# Reshaping a minibinder against a Rieske protein

We start with a 90-residue minibinder that lays two helices, and the loop between them, across the strands and loops of its target, a Rieske (2Fe-2S) protein from a Planctomycetota bacterium.

Here is the target: MSDIPAAPTSATPPTPPVEWHPVGNAVDWKDDSGKRIQVGARRIGIYKHAGGWYALKDVCPHAGVPLAQGPVFEGSVMCVGHGWRFSLTSGEWVGGSPGYKVATYPVRLREDGVLEVQV

And here is the starting binder: SKLLIFVKALKMIVAYQLDNPDDPPDKDSAESLRKAHKEMMKKFPKKAQKELTKKFEKFLKALLGDLKKAEKEYKKFEKLYKKYVKELEQ

This is the structural model for those sequences.
Amino acid sequence: MSDIPAAPTSATPPTPPVEWHPVGNAVDWKDDSGKRIQVGARRIGIYKHAGGWYALKDVCPHAGVPLAQGPVFEGSVMCVGHGWRFSLTSGEWVGGSPGYKVATYPVRLREDGVLEVQV
Amino acid sequence: SKLLIFVKALKMIVAYQLDNPDDPPDKDSAESLRKAHKEMMKKFPKKAQKELTKKFEKFLKALLGDLKKAEKEYKKFEKLYKKYVKELEQ
């Protein structure tokens, strides 16, 4: 009879670090607008609205239409495909079905005027 | 004016739908647009709200059914909306 030693069960690999990425100069954004920015493999919309900065995944969940060039008003960005609006703060569909949401990301403004997004 | 972004948004939606006939709007689209309209109406006097809403509902009905008509109804709504925005800003 032989004892079989327990194999080591290593945990999943470490999660890669989430880092701050420069995305441009804040002066290049007009009030109430967004820009699509590429960060690695990710497309991210960066928005200026009501004195704040916001970042949402740049895809409308309904049809895969880009979101960042859509109109920005009333705390939201509107997908030009079907008029769905997403909260800039939460990514949730404003006034719609609870199953639709876009990912949000932290944004910060450096003292030198460069915006950064954390992904 | 920041109020004009709403009619620019509606124009962009009409343009998208004309270019994408296989991707029509649905009842959720109508609900979202109606809510956006209601939010914008709070900025206007009640007489303006009544007139604007009547034209908006014609536009929305057309957007769901007849895109050539939707473009015409958008232009009527846009004209009236811009008139009332100008009155607010005087």
């Amino acid at each position: 009879m032989s004892d079989i030693p327990a194999a080591p069960t290593s945990a999943t690999p470490p999660t890669p670090p989430v880092e701050w990425h420069p995305v441009g100069n804040a002066v290049d954004w007009k009030d109430d607008s967004g820009k699509r920015i590429q960060v690695g493999a990710r497309r991210i919309g960066i928005y200026k609205h009501a004195g704040g900065w916001y970042a949402l995944k740049d895809v409308c969940p309904h049809a895969g239409v880009p979101l960042a060039q859509g109109p920005v008003f009333e705390g939201s960005v509107m997908c030009v495909g079907h008029g769905w609006r997403f909260s800039l703060t939460s990514g949730e569909w404003v006034g719609g079905s609870p199953g639709y949401k876009v990912a949000t990301y932290p944004v910060r403004l450096r003292e030198d005027g460069v915006l950064e997004v954390q992904v | 004016s920041k109020l004009l972004i709403f009619v620019k948004a509606l124009k962009m939606i009409v343009a998208y739908q004309l270019d994408n006939p296989d991707d029509p709007p649905d009842k959720d689209s109508a609900e979202s647009l109606r809510k956006a309209h209601k939010e914008m109406m709070k900025k206007f006097p009640k007489k303006a709200q009544k007139e604007l809403t009547k034209k908006f509902e014609k536009f929305l009905k057309a957007l769901l059914g007849d895109l050539k008509k939707a473009e015409k109804e958008y232009k009527k709504f846009e004209k009236l909306y811009k008139k009332y925005v100008k009155e607010l800003e005087q």

Helix 1 covers a nonpolar patch formed by target P71, F73 and V80. The loop meets target H82, and helix 2 runs past target W84 and W93 toward the charged E74 and R85.

Every structure here, and every effect on binding, is a computed prediction rather than a measurement. Each mutant is built from, and compared with, the best design so far, which we call the parent sequence.

## I5K

Our first mutant, I5K, shows a large decline in predicted affinity. In helix 1, I5 rests against target P71 and F73; with lysine, the binder has no reliable placement. Putting a charge against those nonpolar rings is probably costly, and isoleucine stays.

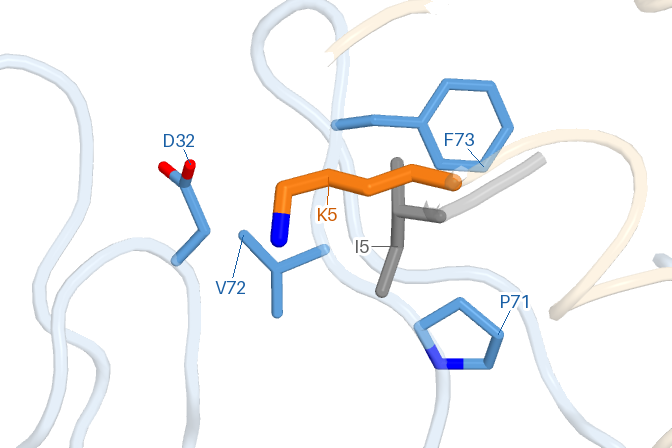
I5K near target P71 and F73, with the old side chain gray, the new one orange and target residues blue. These views use one predicted model apiece and draw its polar contacts as dashes; the text counts only contacts that most of the models share.

## P25F

With P25F in place, the binder is expected to bind far worse. The loop proline only grazes target H82, yet the mutant's pose becomes uncertain. That marginal contact does not explain the loss, though the ring may be too bulky here.

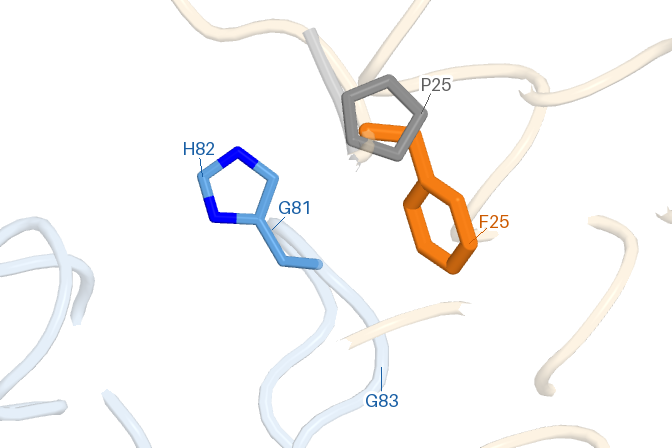
P25F, overlaid on the parent's pose, near target G81, H82 and G83.

## I13L and K35Y

Placed in the parent sequence, I13L and K35Y shift predicted binding favorably. Position 13, in helix 1, trades target V80 for H82. In helix 2, tyrosine meets target V94 and G95 as lysine did, perhaps offering them a broader surface. This mutant cannot separate the replacements, and both carry forward.

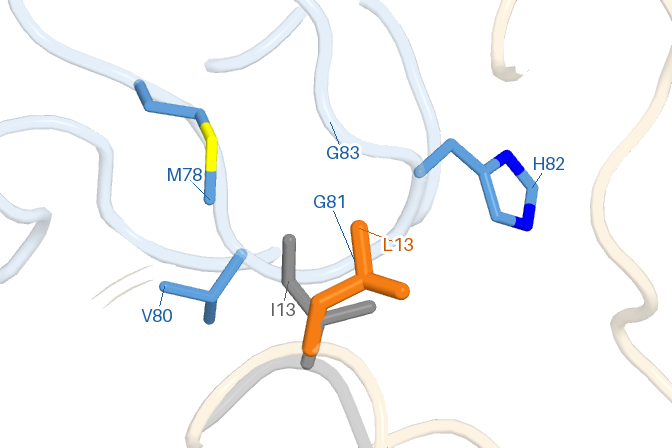
I13L near target M78, V80 and H82.

## E39A

The E39A replacement decreases the binder's predicted affinity. From helix 2, E39 forms a salt bridge with target R85 while sitting near the like-charged target E74. Alanine merely brushes E74. Apparently the bridge is worth more than relief from repulsion, so glutamate remains.

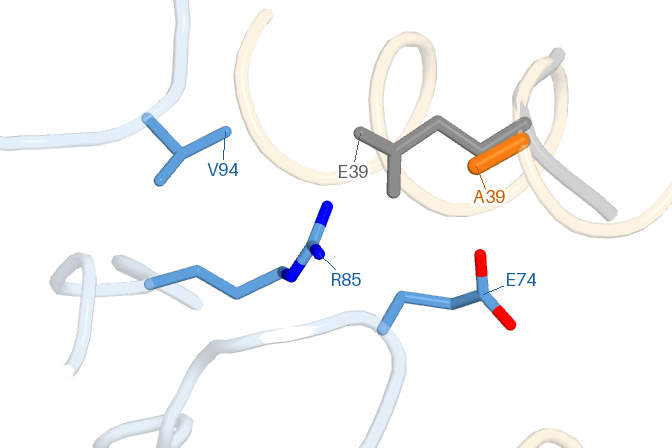
E39A near target E74, R85 and V94.

## F6M and S29H

Computationally, the binder carrying F6M and S29H binds far less favorably. In the parent sequence, F6 leans on target F73, and S29 hydrogen-bonds to the backbone of target H82. The mutant has no dependable pose. Losing an aromatic partner or crowding serine's small site could each be responsible.

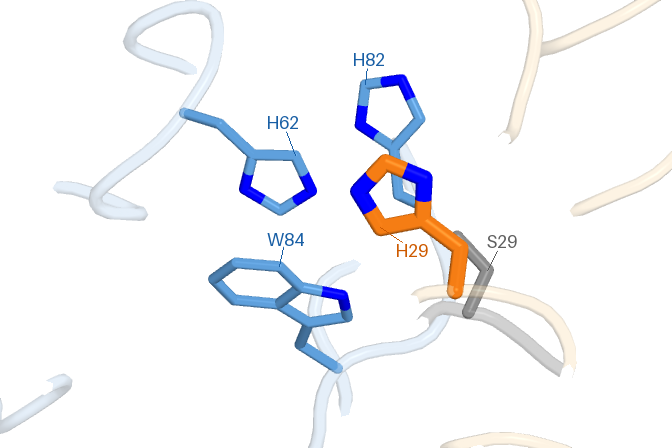
S29H near target H62, H82 and W84.

## M12Q and Q17W

Predicted binding with M12Q and Q17W worsens sharply. Along helix 1, M12 covers target P71 and V80, and Q17 hydrogen-bonds to the backbone of target G81. The mutant cannot be placed with confidence, perhaps because a greasy contact turns polar, a compact hydrogen-bonding group turns bulky, or both.

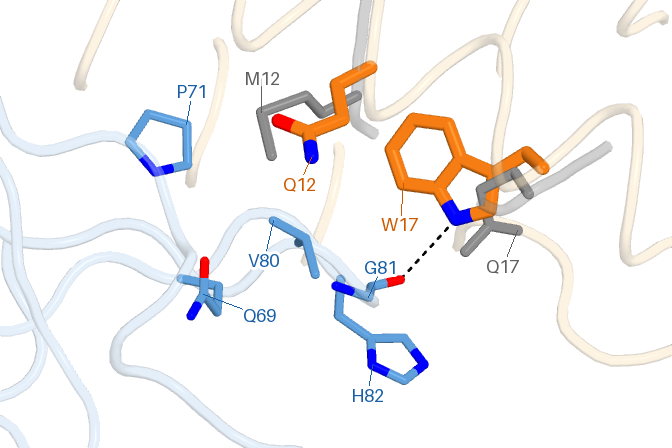
M12Q and Q17W near target P71, V80 and G81.

## K43G

K43G brings a decline in predicted affinity. In helix 2, K43 forms a salt bridge with target E74, whereas glycine makes no lasting contact. Binder K2 also loses its bridge to target D32, and binder I5 leaves target P71. Lysine stays.

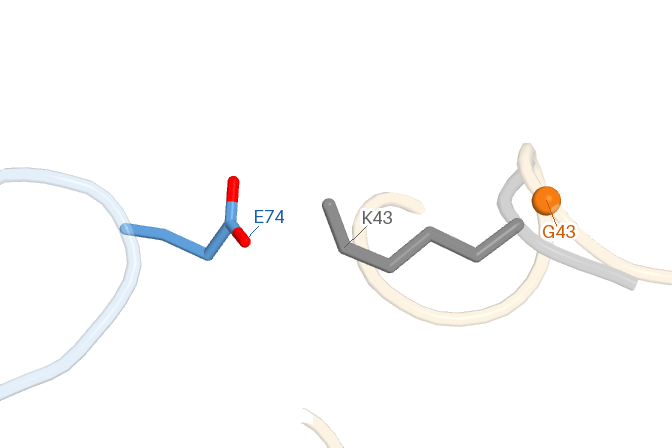
K43G beside target E74.

## L13F and P24V

With L13F and P24V, we expect much weaker binding. Both original residues meet target H82, L13 through its side chain and P24 through a backbone hydrogen bond. The mutant's placement is unresolved, so crowding by the ring and loosening of the loop are only possibilities.

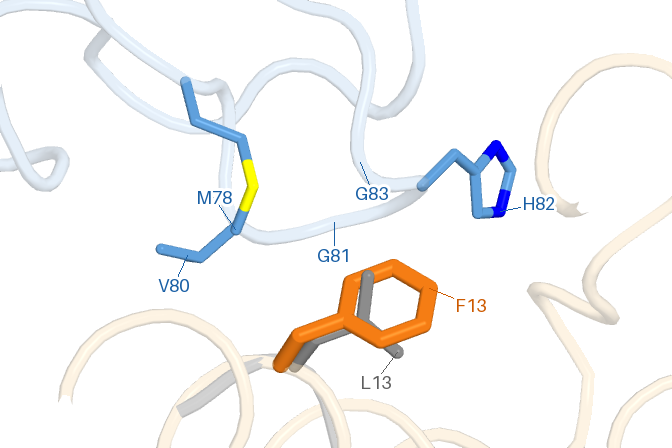
L13F, overlaid on the parent's pose, near target V80 and H82.

## A9G and L13Y

Together, A9G and L13Y shift modelled binding strongly for the worse. A9 normally nestles against target P71 and M78, and L13 against target H82, but now no convincing pose emerges. Glycine removes a methyl group and tends to destabilize helices, while tyrosine adds bulk; either might matter.

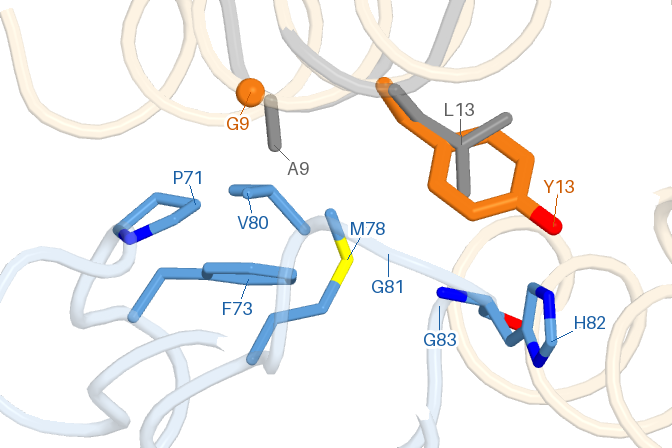
A9G and L13Y, overlaid on the parent's pose, near target P71, M78 and H82.

## K43A

K43A greatly decreases predicted affinity. As with glycine, the bridges to target E74 and D32 disappear, along with binder I5's contact with target P71, although binder M40 regains target F73. Alanine suits helices, so the missing charge is the likely common cause. The contacts don't explain why alanine fares worse than glycine.

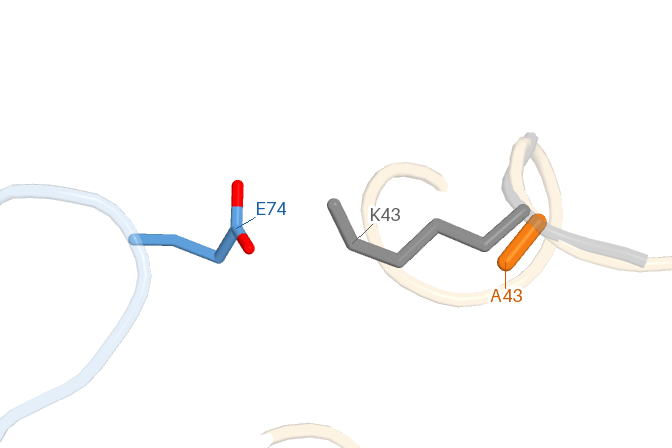
K43A beside target E74.

## Q17H and S32T

The mutant carrying Q17H and S32T is computed to bind far less well. Both positions keep their hydrogen bonds, to the backbones of target G81 and G83 respectively, and threonine adds contact with target W84. However, binder D23 and P24 lose their backbone hydrogen bonds to target H82, and I5 leaves target P71. Modest replacements may thus disturb the fit elsewhere.

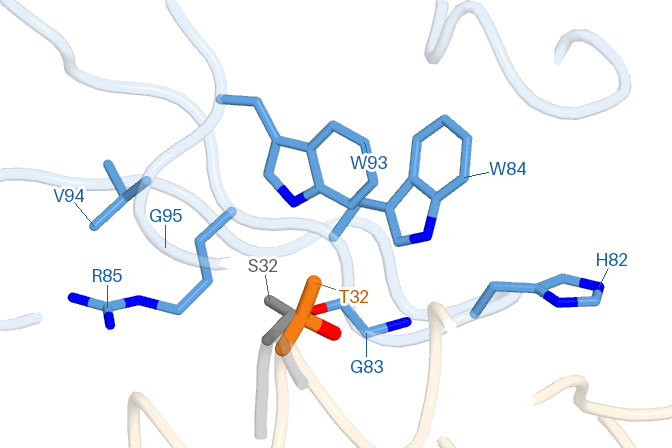
S32T near target G83, W84 and W93.

## Y35K

Predicted binding with Y35K worsens. Tyrosine covers target V94 and G95, while the restored lysine reaches only G95, and binder D28 loses target W84. This reversal isolates one half of our earlier pair and suggests that tyrosine contributes in its own right. We keep it.

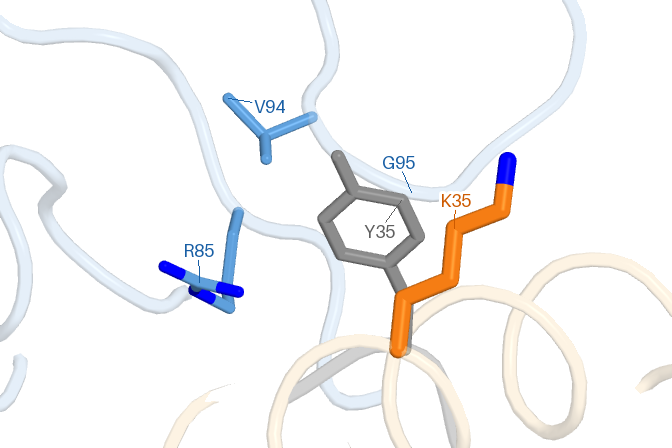
Y35K near target R85, V94 and G95.

## Y16W

For Y16W, the prediction is a steep decline in affinity. In helix 1, Y16 lies against target V65 and G81; with tryptophan, the pose is uncertain. An aromatic ring alone seems insufficient, and tyrosine's size or hydroxyl may matter.

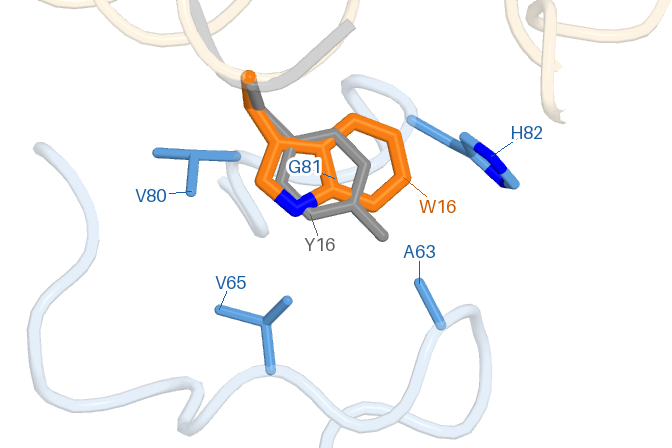
Y16W, overlaid on the parent's pose, near target V65, V80 and G81.

## D23F

With D23F in place, the binder is expected to bind better. The loop aspartate touches target H82 and hydrogen-bonds to it through both side chain and backbone. Phenylalanine gives up the side-chain bond, keeps the backbone one, and lies against target A63 as well as H82. The added nonpolar contact plausibly outweighs the lost bond. F23 joins the parent sequence.

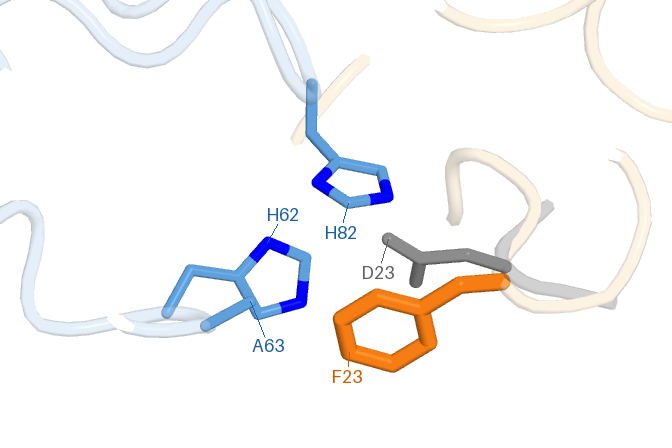
D23F near target H62, A63 and H82.

## D26Y and A36Q

In this new parent sequence, D26Y and A36Q shift predicted binding very unfavorably. Loop position 26 goes from skimming target H62 and W84 to touching H82. In helix 2, position 36 keeps target R85 but trades F73 for a hydrogen bond to the G83 backbone. Meanwhile, binder F23 loses its hydrogen bond to target H82, and I5 loses target P71. The larger side chains may unseat the binder.

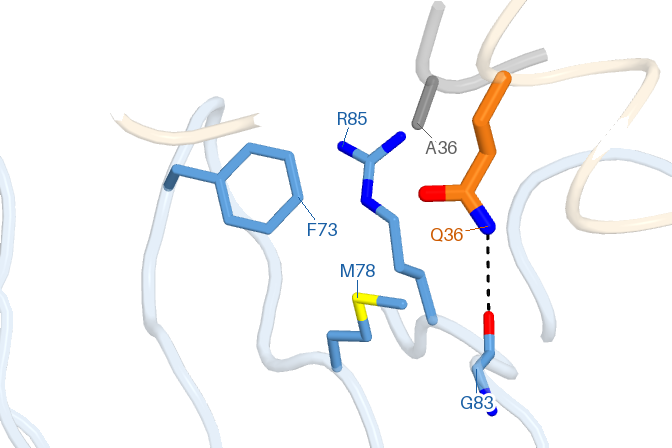
A36Q near target F73, G83 and R85.

## V7P and L13I

The V7P and L13I replacements increase predicted affinity. Restored isoleucine meets target V80 and G83 in place of H82, and target M78 switches partners from binder A9 to L33. Position 7 has no persistent target contact either way, and proline usually strains a helix, so its role is unexplained. Both carry forward, with neither credited alone.

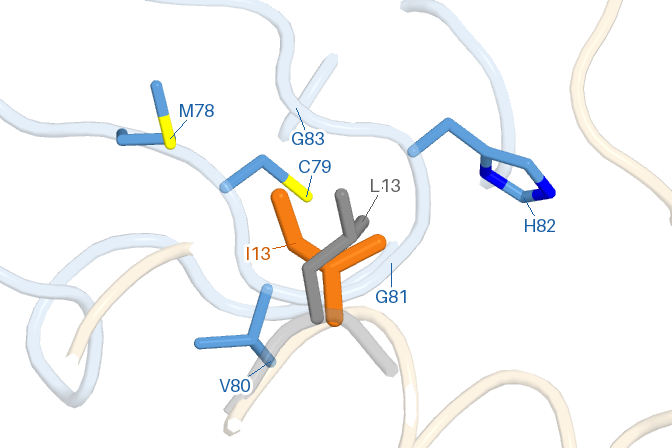
L13I near target V80, H82 and G83.

## I13Y and F23K

Computationally, the binder with I13Y and F23K binds less favorably. Tyrosine retains target V80 and G83 and adds H82, but lysine abandons H82 and scarcely reaches target A63. Binder Q17 and S29 also lose contacts with H82, and E31 with target W93. A looser hold around H82 may be the cost.

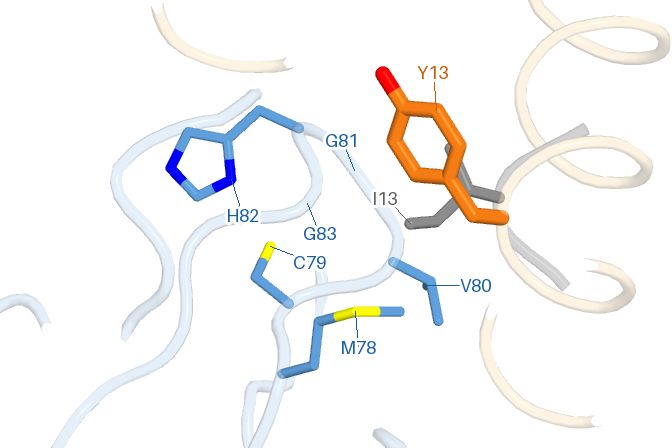
I13Y near target V80, H82 and G83.

## I5M and D26T

Modelled binding with I5M and D26T worsens. Methionine keeps isoleucine's partners, target P71 and F73, while position 26 stays peripheral, drifting from target H62 to H82. The cause may be indirect: although binder P24 regains a hydrogen bond to H82, Q17 loses one, and contacts fade between I13 and target G83 and between E31 and target W93.

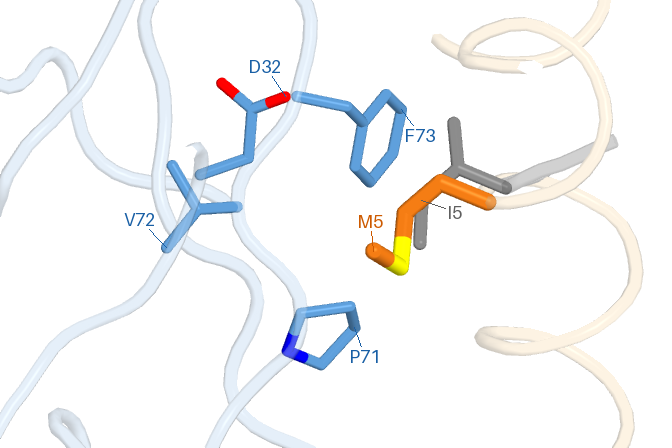
I5M near target D32, P71 and F73.

## I13V, P25L, D28L and E31K

Combining I13V, P25L, D28L and E31K gives an improvement in predicted affinity. V13 keeps target V80 but releases G83. L25 settles against target H82, which proline only grazed, and L28 replaces a charge beside target W84. K31 keeps target W93 while giving up G95 and the hydrogen bonds to S97. Binder S29 gains a hydrogen bond to W84, and S32 loses one to target R85. Better nonpolar cover of the target's rings may explain the gain, but no replacement is isolated. All four are kept.

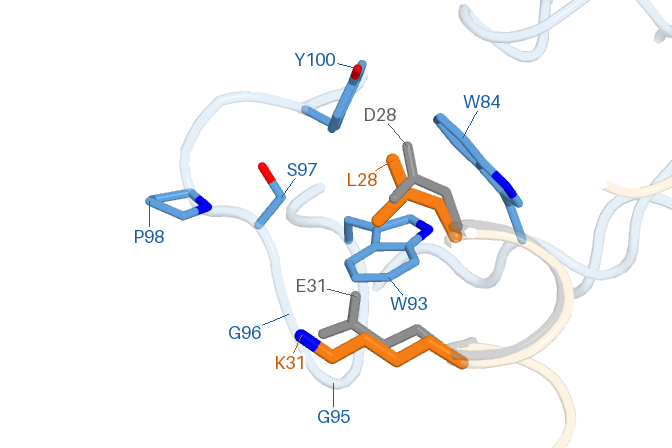
D28L and E31K near target W84, W93 and S97.

## The resulting design

That last mutant is our best overall, predicted to bind far better than the start, with a confidently modelled interface. It carries V7P, I13V, D23F, P25L, D28L, E31K and K35Y.

Its sequence is: SKLLIFPKALKMVVAYQLDNPDFPLDKLSAKSLRYAHKEMMKKFPKKAQKELTKKFEKFLKALLGDLKKAEKEYKKFEKLYKKYVKELEQ

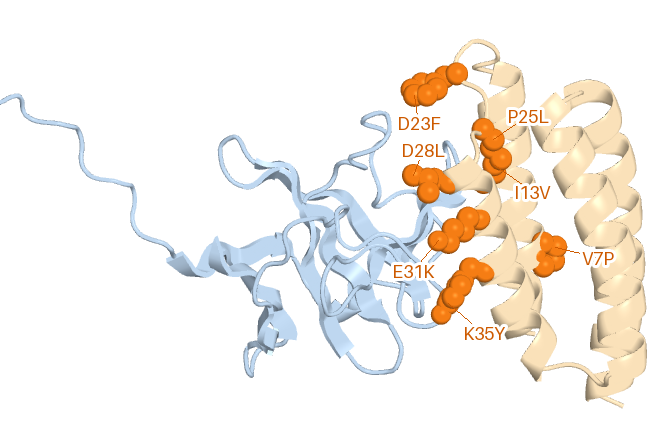
The final complex, with the target pale blue, the binder pale orange and side chains that differ from the start as orange spheres.

## What this target wants

Along helix 1, the predictions favor nonpolar cover for target V65, P71, F73 and V80, supplied by binder I5, F6, A9, M12, Y16 and an aliphatic residue at 13. Around target H82 and W84, they favor phenylalanine at 23 and, with less direct evidence, leucines at 25 and 28. Binder Q17, S29 and S32 provide hydrogen bonds to the target backbone from G81 to G83. Farther along helix 2, the preference is for Y35 over target V94 and G95, with E39 and K43 pairing with target R85 and E74.

The predictions argue against lysine at binder position 5, tryptophan at 16, phenylalanine at 25, and removing either helix 2 salt bridge. Aromatics at 13 and larger residues at 17, 29, 32 and 36 also look unfavorable, though we see those only alongside other replacements.